Nanobody variants against ribosomal protein S6

The site on 30S ribosomal protein S6 from Mucoromycota poses a mixed chemical problem. A helix bearing both lysines and hydrophobic side chains lies beside a strand with exposed backbone groups, so a binder must cover nonpolar surface while accommodating charges and hydrogen-bonding partners.

Target sequence: MVFYELFCISRTRLVEANLKDLVKQTSLIVMNKGGVVRNLKPMGEKQLPYRIRKHQEYHVQGYQWLMQFDANPTVVNEINKKLKIDPRVLRHAVIRLGSKLEDVVVSAEKTGTRV

Starting nanobody: EVQLVESGGGVVQPGRSLRLSCAASGFTISSSAMHWVRQAPGKGLEWIGNINKDGNTRYNPSLKSLVTISRDDSTNTLYLQMNSLRAEDTAIYYCARGGFDWDEHFIAYWGKGTLVTVSS

All structures and effects of edits were computed predictions, not measurements. Numbering is sequential along each chain and follows no antibody scheme.

In the starting design, the initial lead, CDR3 spanned the helix and strand, while the framework rested against target Met31, Asn32, Gly34 and Val36. Each mutant was made from the current lead and compared with it.

The first mutant combined W102F and A108Q in CDR3. Binder Trp102 had contacted target Leu19, Lys20, Pro42 and Tyr63, while Ala108 grazed target Gly112 and Thr113. The predicted interaction was weaker than the current lead's. Phe102 reached only target Lys20 and Val23, and binder Asp101 and Asp103 lost hydrogen bonds, although His105 gained one. The smaller ring may have supported the loop less well.

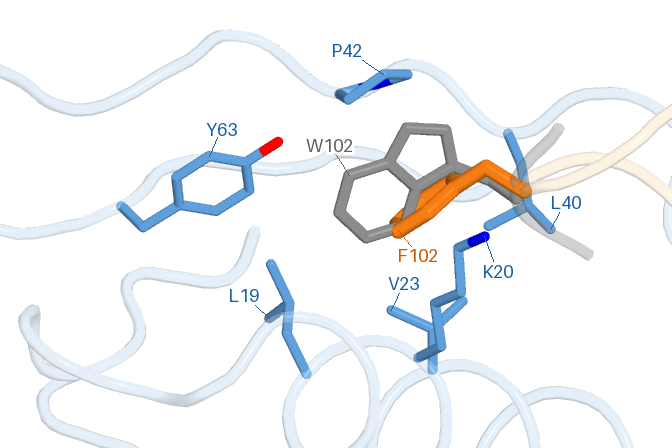
W102F is shown near target Leu19, Lys20, Pro42 and Tyr63, with the old side chain gray, the new one orange and target residues blue. In every panel, a dashed line is a polar contact in that particular model; the text counts only contacts that most of the models share.

H105A and I107R changed binder His105, which lay against Lys24, Ser27, Leu28 and Met31 of the target helix, and binder Ile107, which shared a backbone hydrogen bond with target Val37. Modelled recognition was far poorer. The nanobody could not be placed reliably, perhaps because helix packing and strand pairing were disturbed together.

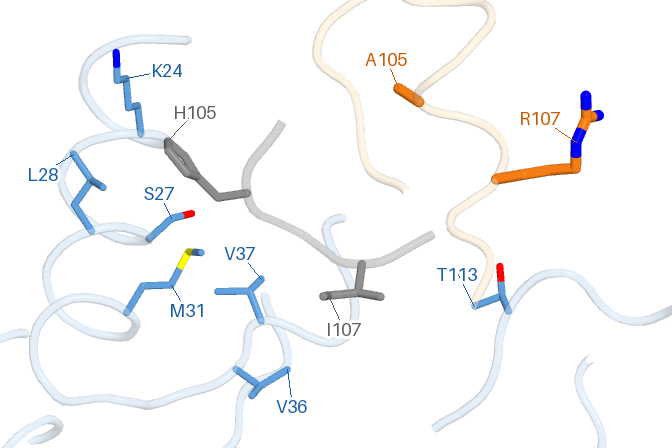
H105A and I107R are overlaid on the lead's pose near target Lys24, Ser27, Met31 and Val37.

W102A and F106T replaced two CDR3 aromatics: Trp102, beside target Lys20 and Pro42, and Phe106, against target Val37, Asn39 and Leu40. Binding was expected to be much weaker. No dependable complex emerged, plausibly because so much nonpolar surface had been removed.

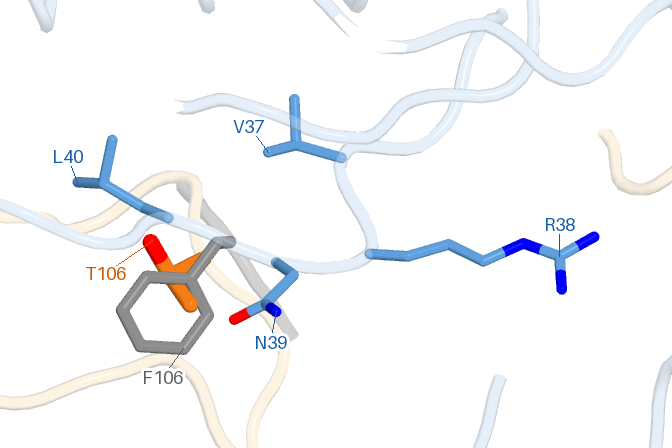
F106T is overlaid on the lead's pose near target Val37, Arg38, Asn39 and Leu40.

H35R and R58Y altered CDR1 His35, which brushed target Met31, and CDR2 Arg58, which rested on target Leu28. The prediction ranked this mutant far below the current lead. Its placement was uncertain. An arginine at binder position 35 might have crowded the interface, but the two effects could not be separated.

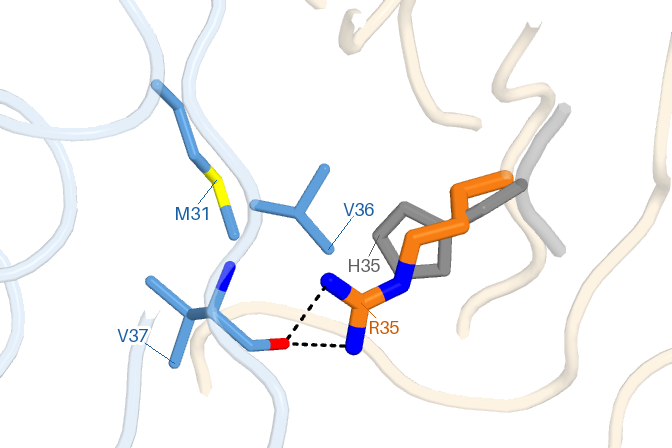
H35R is shown with target Met31, Val36 and Val37.

I107T and Y109H changed binder Ile107, backbone-paired with target Val37, and CDR3 Tyr109, in marginal contact with target Gly112. In the model, the pair left the nanobody much worse at binding. No reliable arrangement was found. Threonine retains the same backbone groups, so the nonpolar bulk of isoleucine may have mattered too.

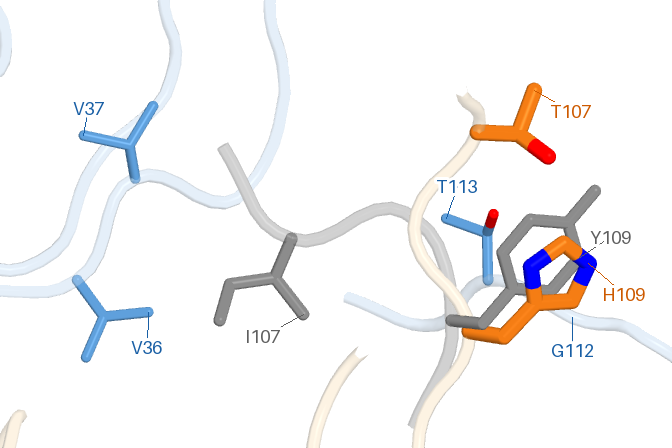
I107T and Y109H are overlaid on the lead's pose near target Val36, Val37, Gly112 and Thr113.

W102P and H105M replaced the binder rings lying against target Lys20 and Pro42, and target Lys24 and Leu28, respectively. The result was predicted to be a far poorer binder. It had no well-defined position on the target. Proline may have distorted the loop, and methionine lacks histidine's flat, polar ring.

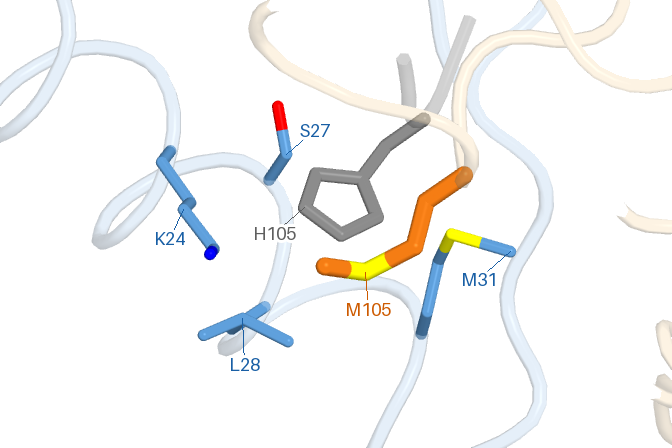
H105M is shown with target Lys24, Ser27, Leu28 and Met31.

D103N and Y109P altered binder Asp103, which touched target Val23 and Leu40 and hydrogen-bonded to Ser27, and binder Tyr109, near target Gly112. The computed interaction was far weaker. No trustworthy contacts were available, but proline's restricted backbone could have strained the base of CDR3.

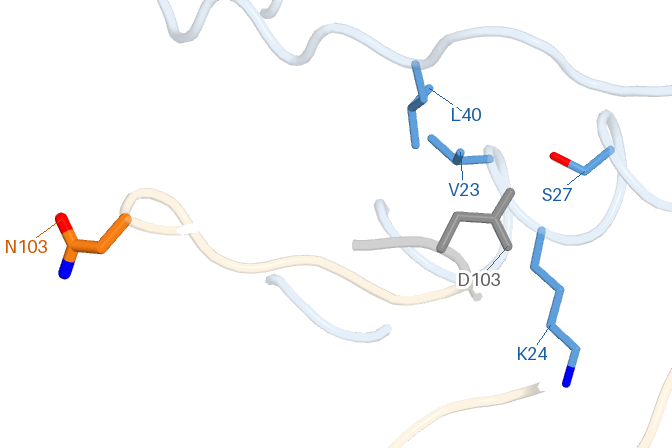
D103N is overlaid on the lead's pose near target Val23, Lys24, Ser27 and Leu40.

R58K and Y109F changed binder Arg58, on target Leu28, and binder Tyr109, which skimmed target Gly112. Predicted recognition was poorer than in the current lead. Phe109 gained packing against target Lys110, Thr111 and Gly112, but Lys58 scarcely reached target Leu28. The new loop contacts may not have repaid the loss on the helix.

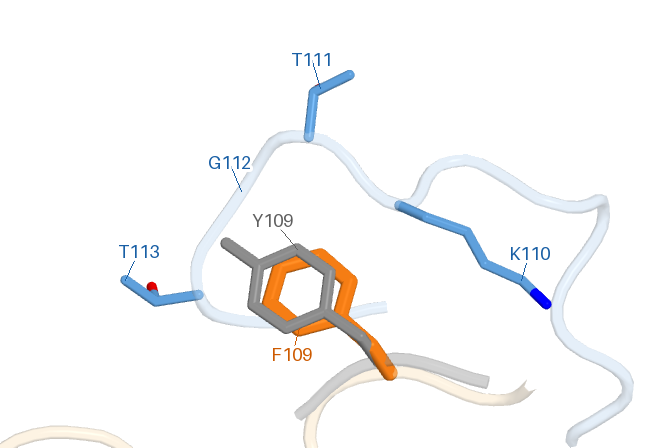
Y109F is shown with target Lys110, Thr111, Gly112 and Thr113.

H105E and F106I replaced binder His105, on the target helix, and binder Phe106, over target Val37, Asn39 and Leu40. Much weaker binding was expected. The model did not settle on a complex, possibly because a carboxylate was poorly suited to the surface of target Leu28 and Met31.

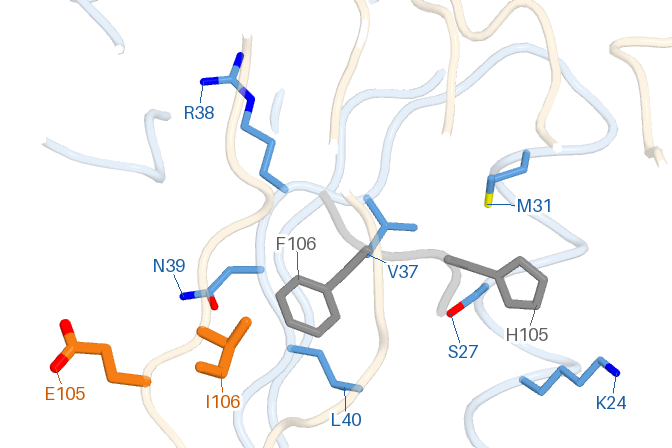
H105E and F106I are overlaid on the lead's pose near target Lys24, Met31, Val37 and Leu40.

D103L and F106I paired the same replacement of binder Phe106 with one of Asp103, the hydrogen-bond partner of target Ser27. This mutant ranked higher in the prediction and became the current lead. Leu103 only grazed target Leu40, while Ile106 contacted target Val37 and Leu40. Binder His105 took over the bond to target Ser27, Trp102 shifted from target Leu19 and Pro42 toward Val23, and binder Asp101 lost its bond to target Lys20. Removing a charge from nonpolar surroundings may have helped. The tolerance of F106I here also pointed to H105E as the preceding mutant's likelier liability.

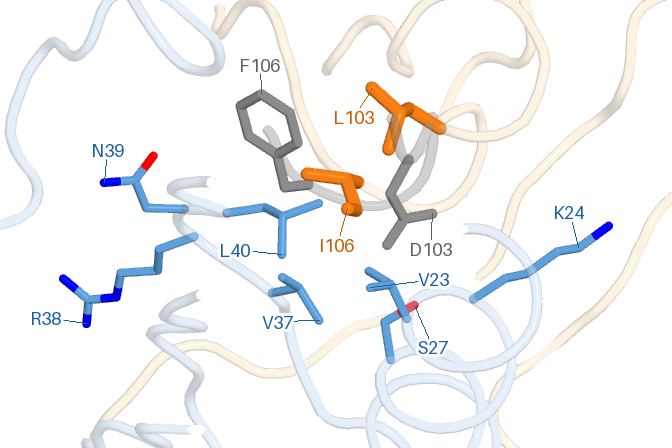
D103L and F106I are shown with target Val23, Ser27, Val37 and Leu40.

W102E and H105W changed binder Trp102, now on target Lys20, Val23 and Leu40, and binder His105, bonded to target Ser27. The modelled nanobody appeared much worse at binding. Glu102 touched only target Lys20, while Trp105 covered the helix without the hydrogen bond. A charge near lysine was apparently no substitute for aromatic packing, although either edit could have contributed.

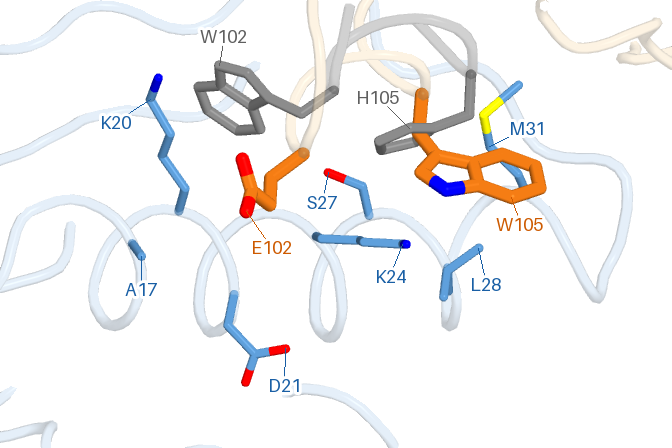
W102E and H105W are shown with target Lys20, Lys24, Ser27, Leu28 and Met31.

L103V and I107T altered binder Leu103, lightly touching target Leu40, and binder Ile107, which in this lead only brushed target Val36, Val37 and Thr111. A far poorer binder was predicted. It could not be positioned reliably, and the sparse original contacts did not explain so large an effect.

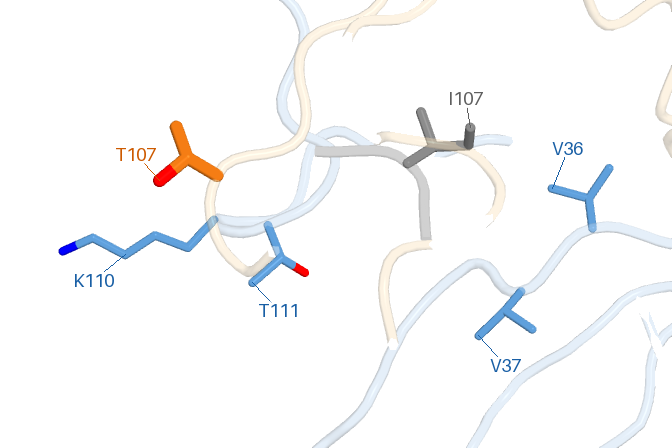
I107T is overlaid on the lead's pose near target Val36, Val37, Lys110 and Thr111.

S32T and I106V changed CDR1 Ser32, which had no consistent target contact, and binder Ile106, on target Val37 and Leu40. The predicted interaction was stronger, and both edits were carried forward. Val106 lay against target Asn39, while Thr32 still made no lasting contact. The smaller residue may have fitted the strand better, though an indirect effect of S32T remained possible.

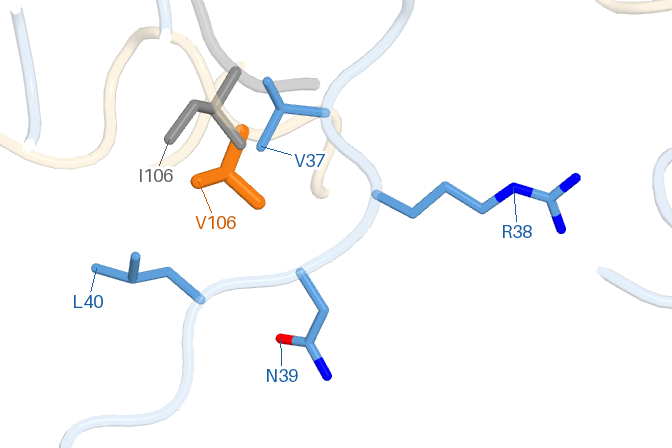
I106V is shown with target Val37, Arg38, Asn39 and Leu40.

A33G and H105Y replaced CDR1 Ala33, which lacked a steady target partner, and binder His105, on target Lys24, Ser27, Leu28 and Met31. Computed recognition was poorer. Tyr105 kept those contacts except Ser27, and binder Val106 gained one with target Val37. The larger ring may have fitted less closely, or glycine may have loosened CDR1.

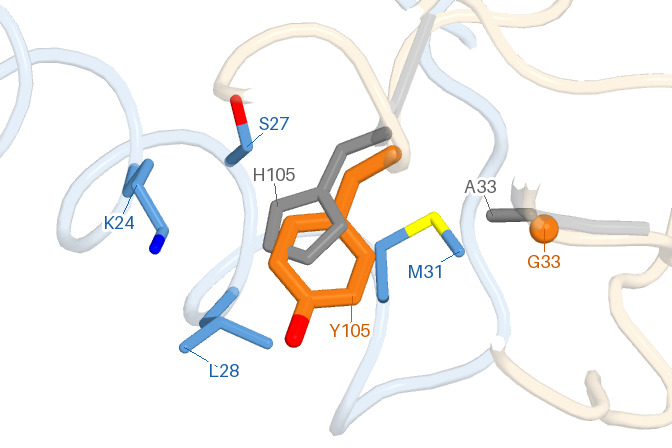
A33G and H105Y are shown with target Lys24, Ser27, Leu28 and Met31.

V106Q and I107Y altered binder Val106, against target Asn39, and binder Ile107, again backbone-bonded to target Val37. Binding was expected to weaken greatly. No credible complex was obtained, suggesting that the larger side chains hindered the approach to the strand.

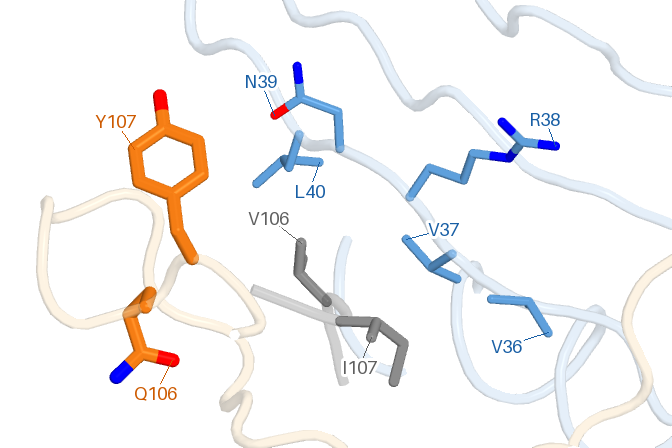
V106Q and I107Y are overlaid on the lead's pose along target Val36 to Leu40.

D101Q and I107F changed CDR3 Asp101, then without a stable target contact, and Ile107, paired with target Val37. The prediction placed this mutant far below the current lead. Its binding geometry was unresolved, hinting that hydrophobicity alone was insufficient at binder position 107, although the lost charge could also have mattered.

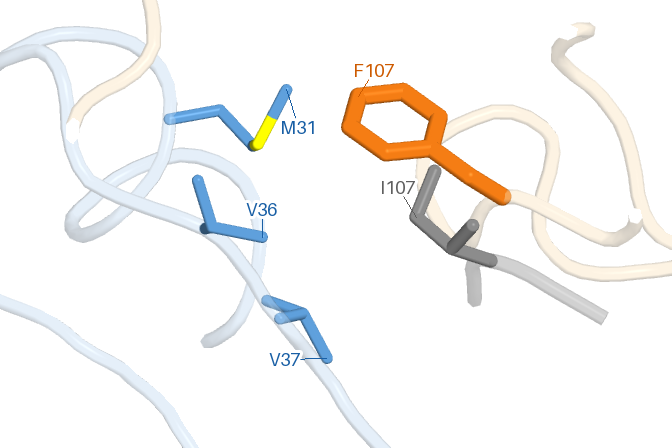
I107F is shown with target Met31, Val36 and Val37.

V106I and Y109W enlarged the binder residues resting on target Asn39 and Gly112, respectively. In the model, the nanobody became worse at binding. Ile106 contacted target Val37 and Leu40, and Trp109 stayed on target Gly112. The framework gained contacts with target Met1, Arg38 and Asp70, but binder Arg58, Pro61 and Trp102 lost theirs with target Leu28, Asn32 and Leu40. The added bulk may have tilted the nanobody away from the helix.

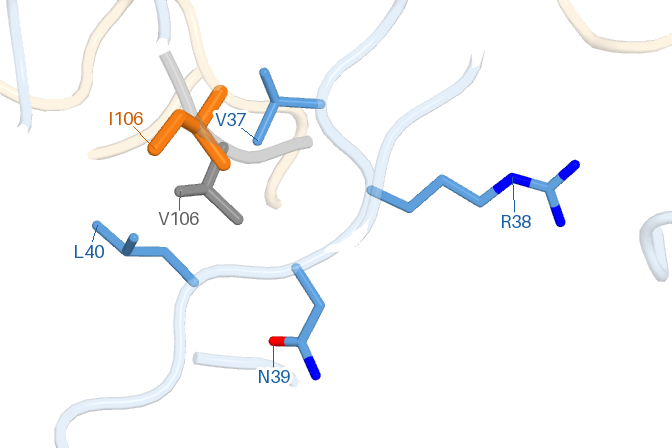
V106I is shown with target Val37, Arg38, Asn39 and Leu40.

H105Y and I107S replaced binder His105, on the target helix, and binder Ile107, bonded to target Val37. The mutant was predicted to bind far less well. It found no dependable placement. Since H105Y had accompanied a milder decline earlier, I107S was the likelier source of the additional loss.

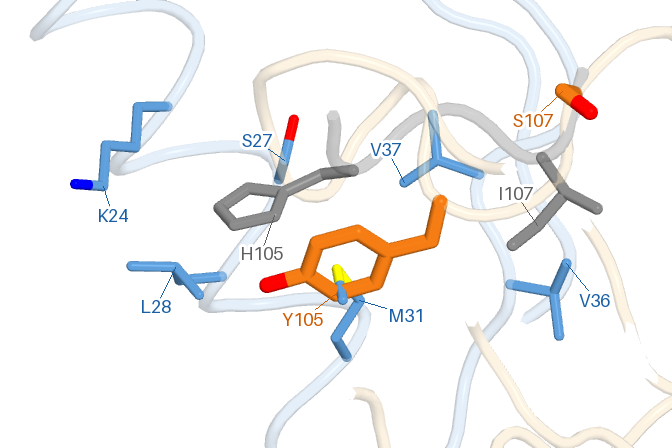
H105Y and I107S are overlaid on the lead's pose near target Lys24, Ser27, Met31 and Val37.

V106A and Y109Q reduced binder Val106, on target Asn39, and binder Tyr109, on target Gly112. The computed interaction was stronger, and this mutant became the current lead. Ala106 contacted target Asn39 and Leu40, whereas Gln109 had no persistent partner. Binder Leu103 reached target Pro42, and binder Trp102 left target Leu40. A methyl side chain may have let the loop settle closer, but neither edit was tested alone.

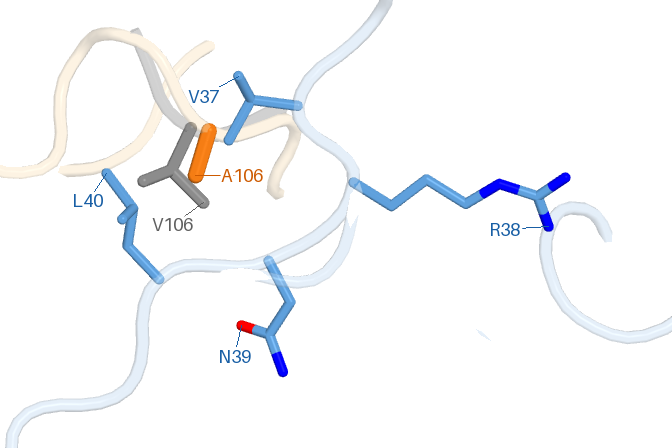
V106A is shown with target Val37, Arg38, Asn39 and Leu40.

This last mutant was the best overall. It carried S32T, D103L, F106A and Y109Q relative to the start, had a confidently modelled interface and was predicted to bind far better.

Final nanobody: EVQLVESGGGVVQPGRSLRLSCAASGFTISSTAMHWVRQAPGKGLEWIGNINKDGNTRYNPSLKSLVTISRDDSTNTLYLQMNSLRAEDTAIYYCARGGFDWLEHAIAQWGKGTLVTVSS

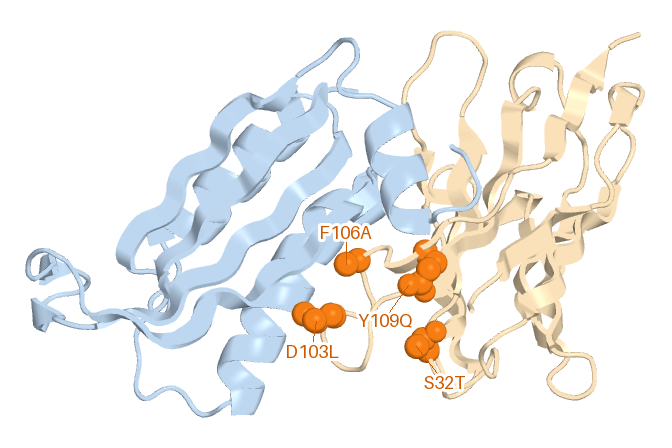
The final complex is shown with the target pale blue, the binder pale orange and side chains that differ from the start as orange spheres.

Overall, the predictions favored a binder that engaged helix and strand together. In CDR3, this meant a large aromatic, Trp102, against target Lys20, Val23 and Pro42; a compact polar ring, His105, on the helix and bonded to target Ser27; and an aliphatic Ile107, backbone-paired with target Val37. A nonpolar residue at binder position 103 and a small one at 106 suited the surface around target Leu40. In the final model, binder Asp101 and Glu104 formed salt bridges with target Lys20 and Lys24, and binder Arg58 covered target Leu28. Framework Val37, Leu45, Trp47 and Trp110 supplied hydrophobic packing around target Met31 and Val36.

Because edits came in pairs, these individual preferences remained inferences. The predictions disfavored every mutant that replaced binder Trp102, His105, Ile107 or Arg58, as well as those that put proline in CDR3 or enlarged positions 106 and 109 together. They favored a close fit at the center of the site over added contacts at its rim.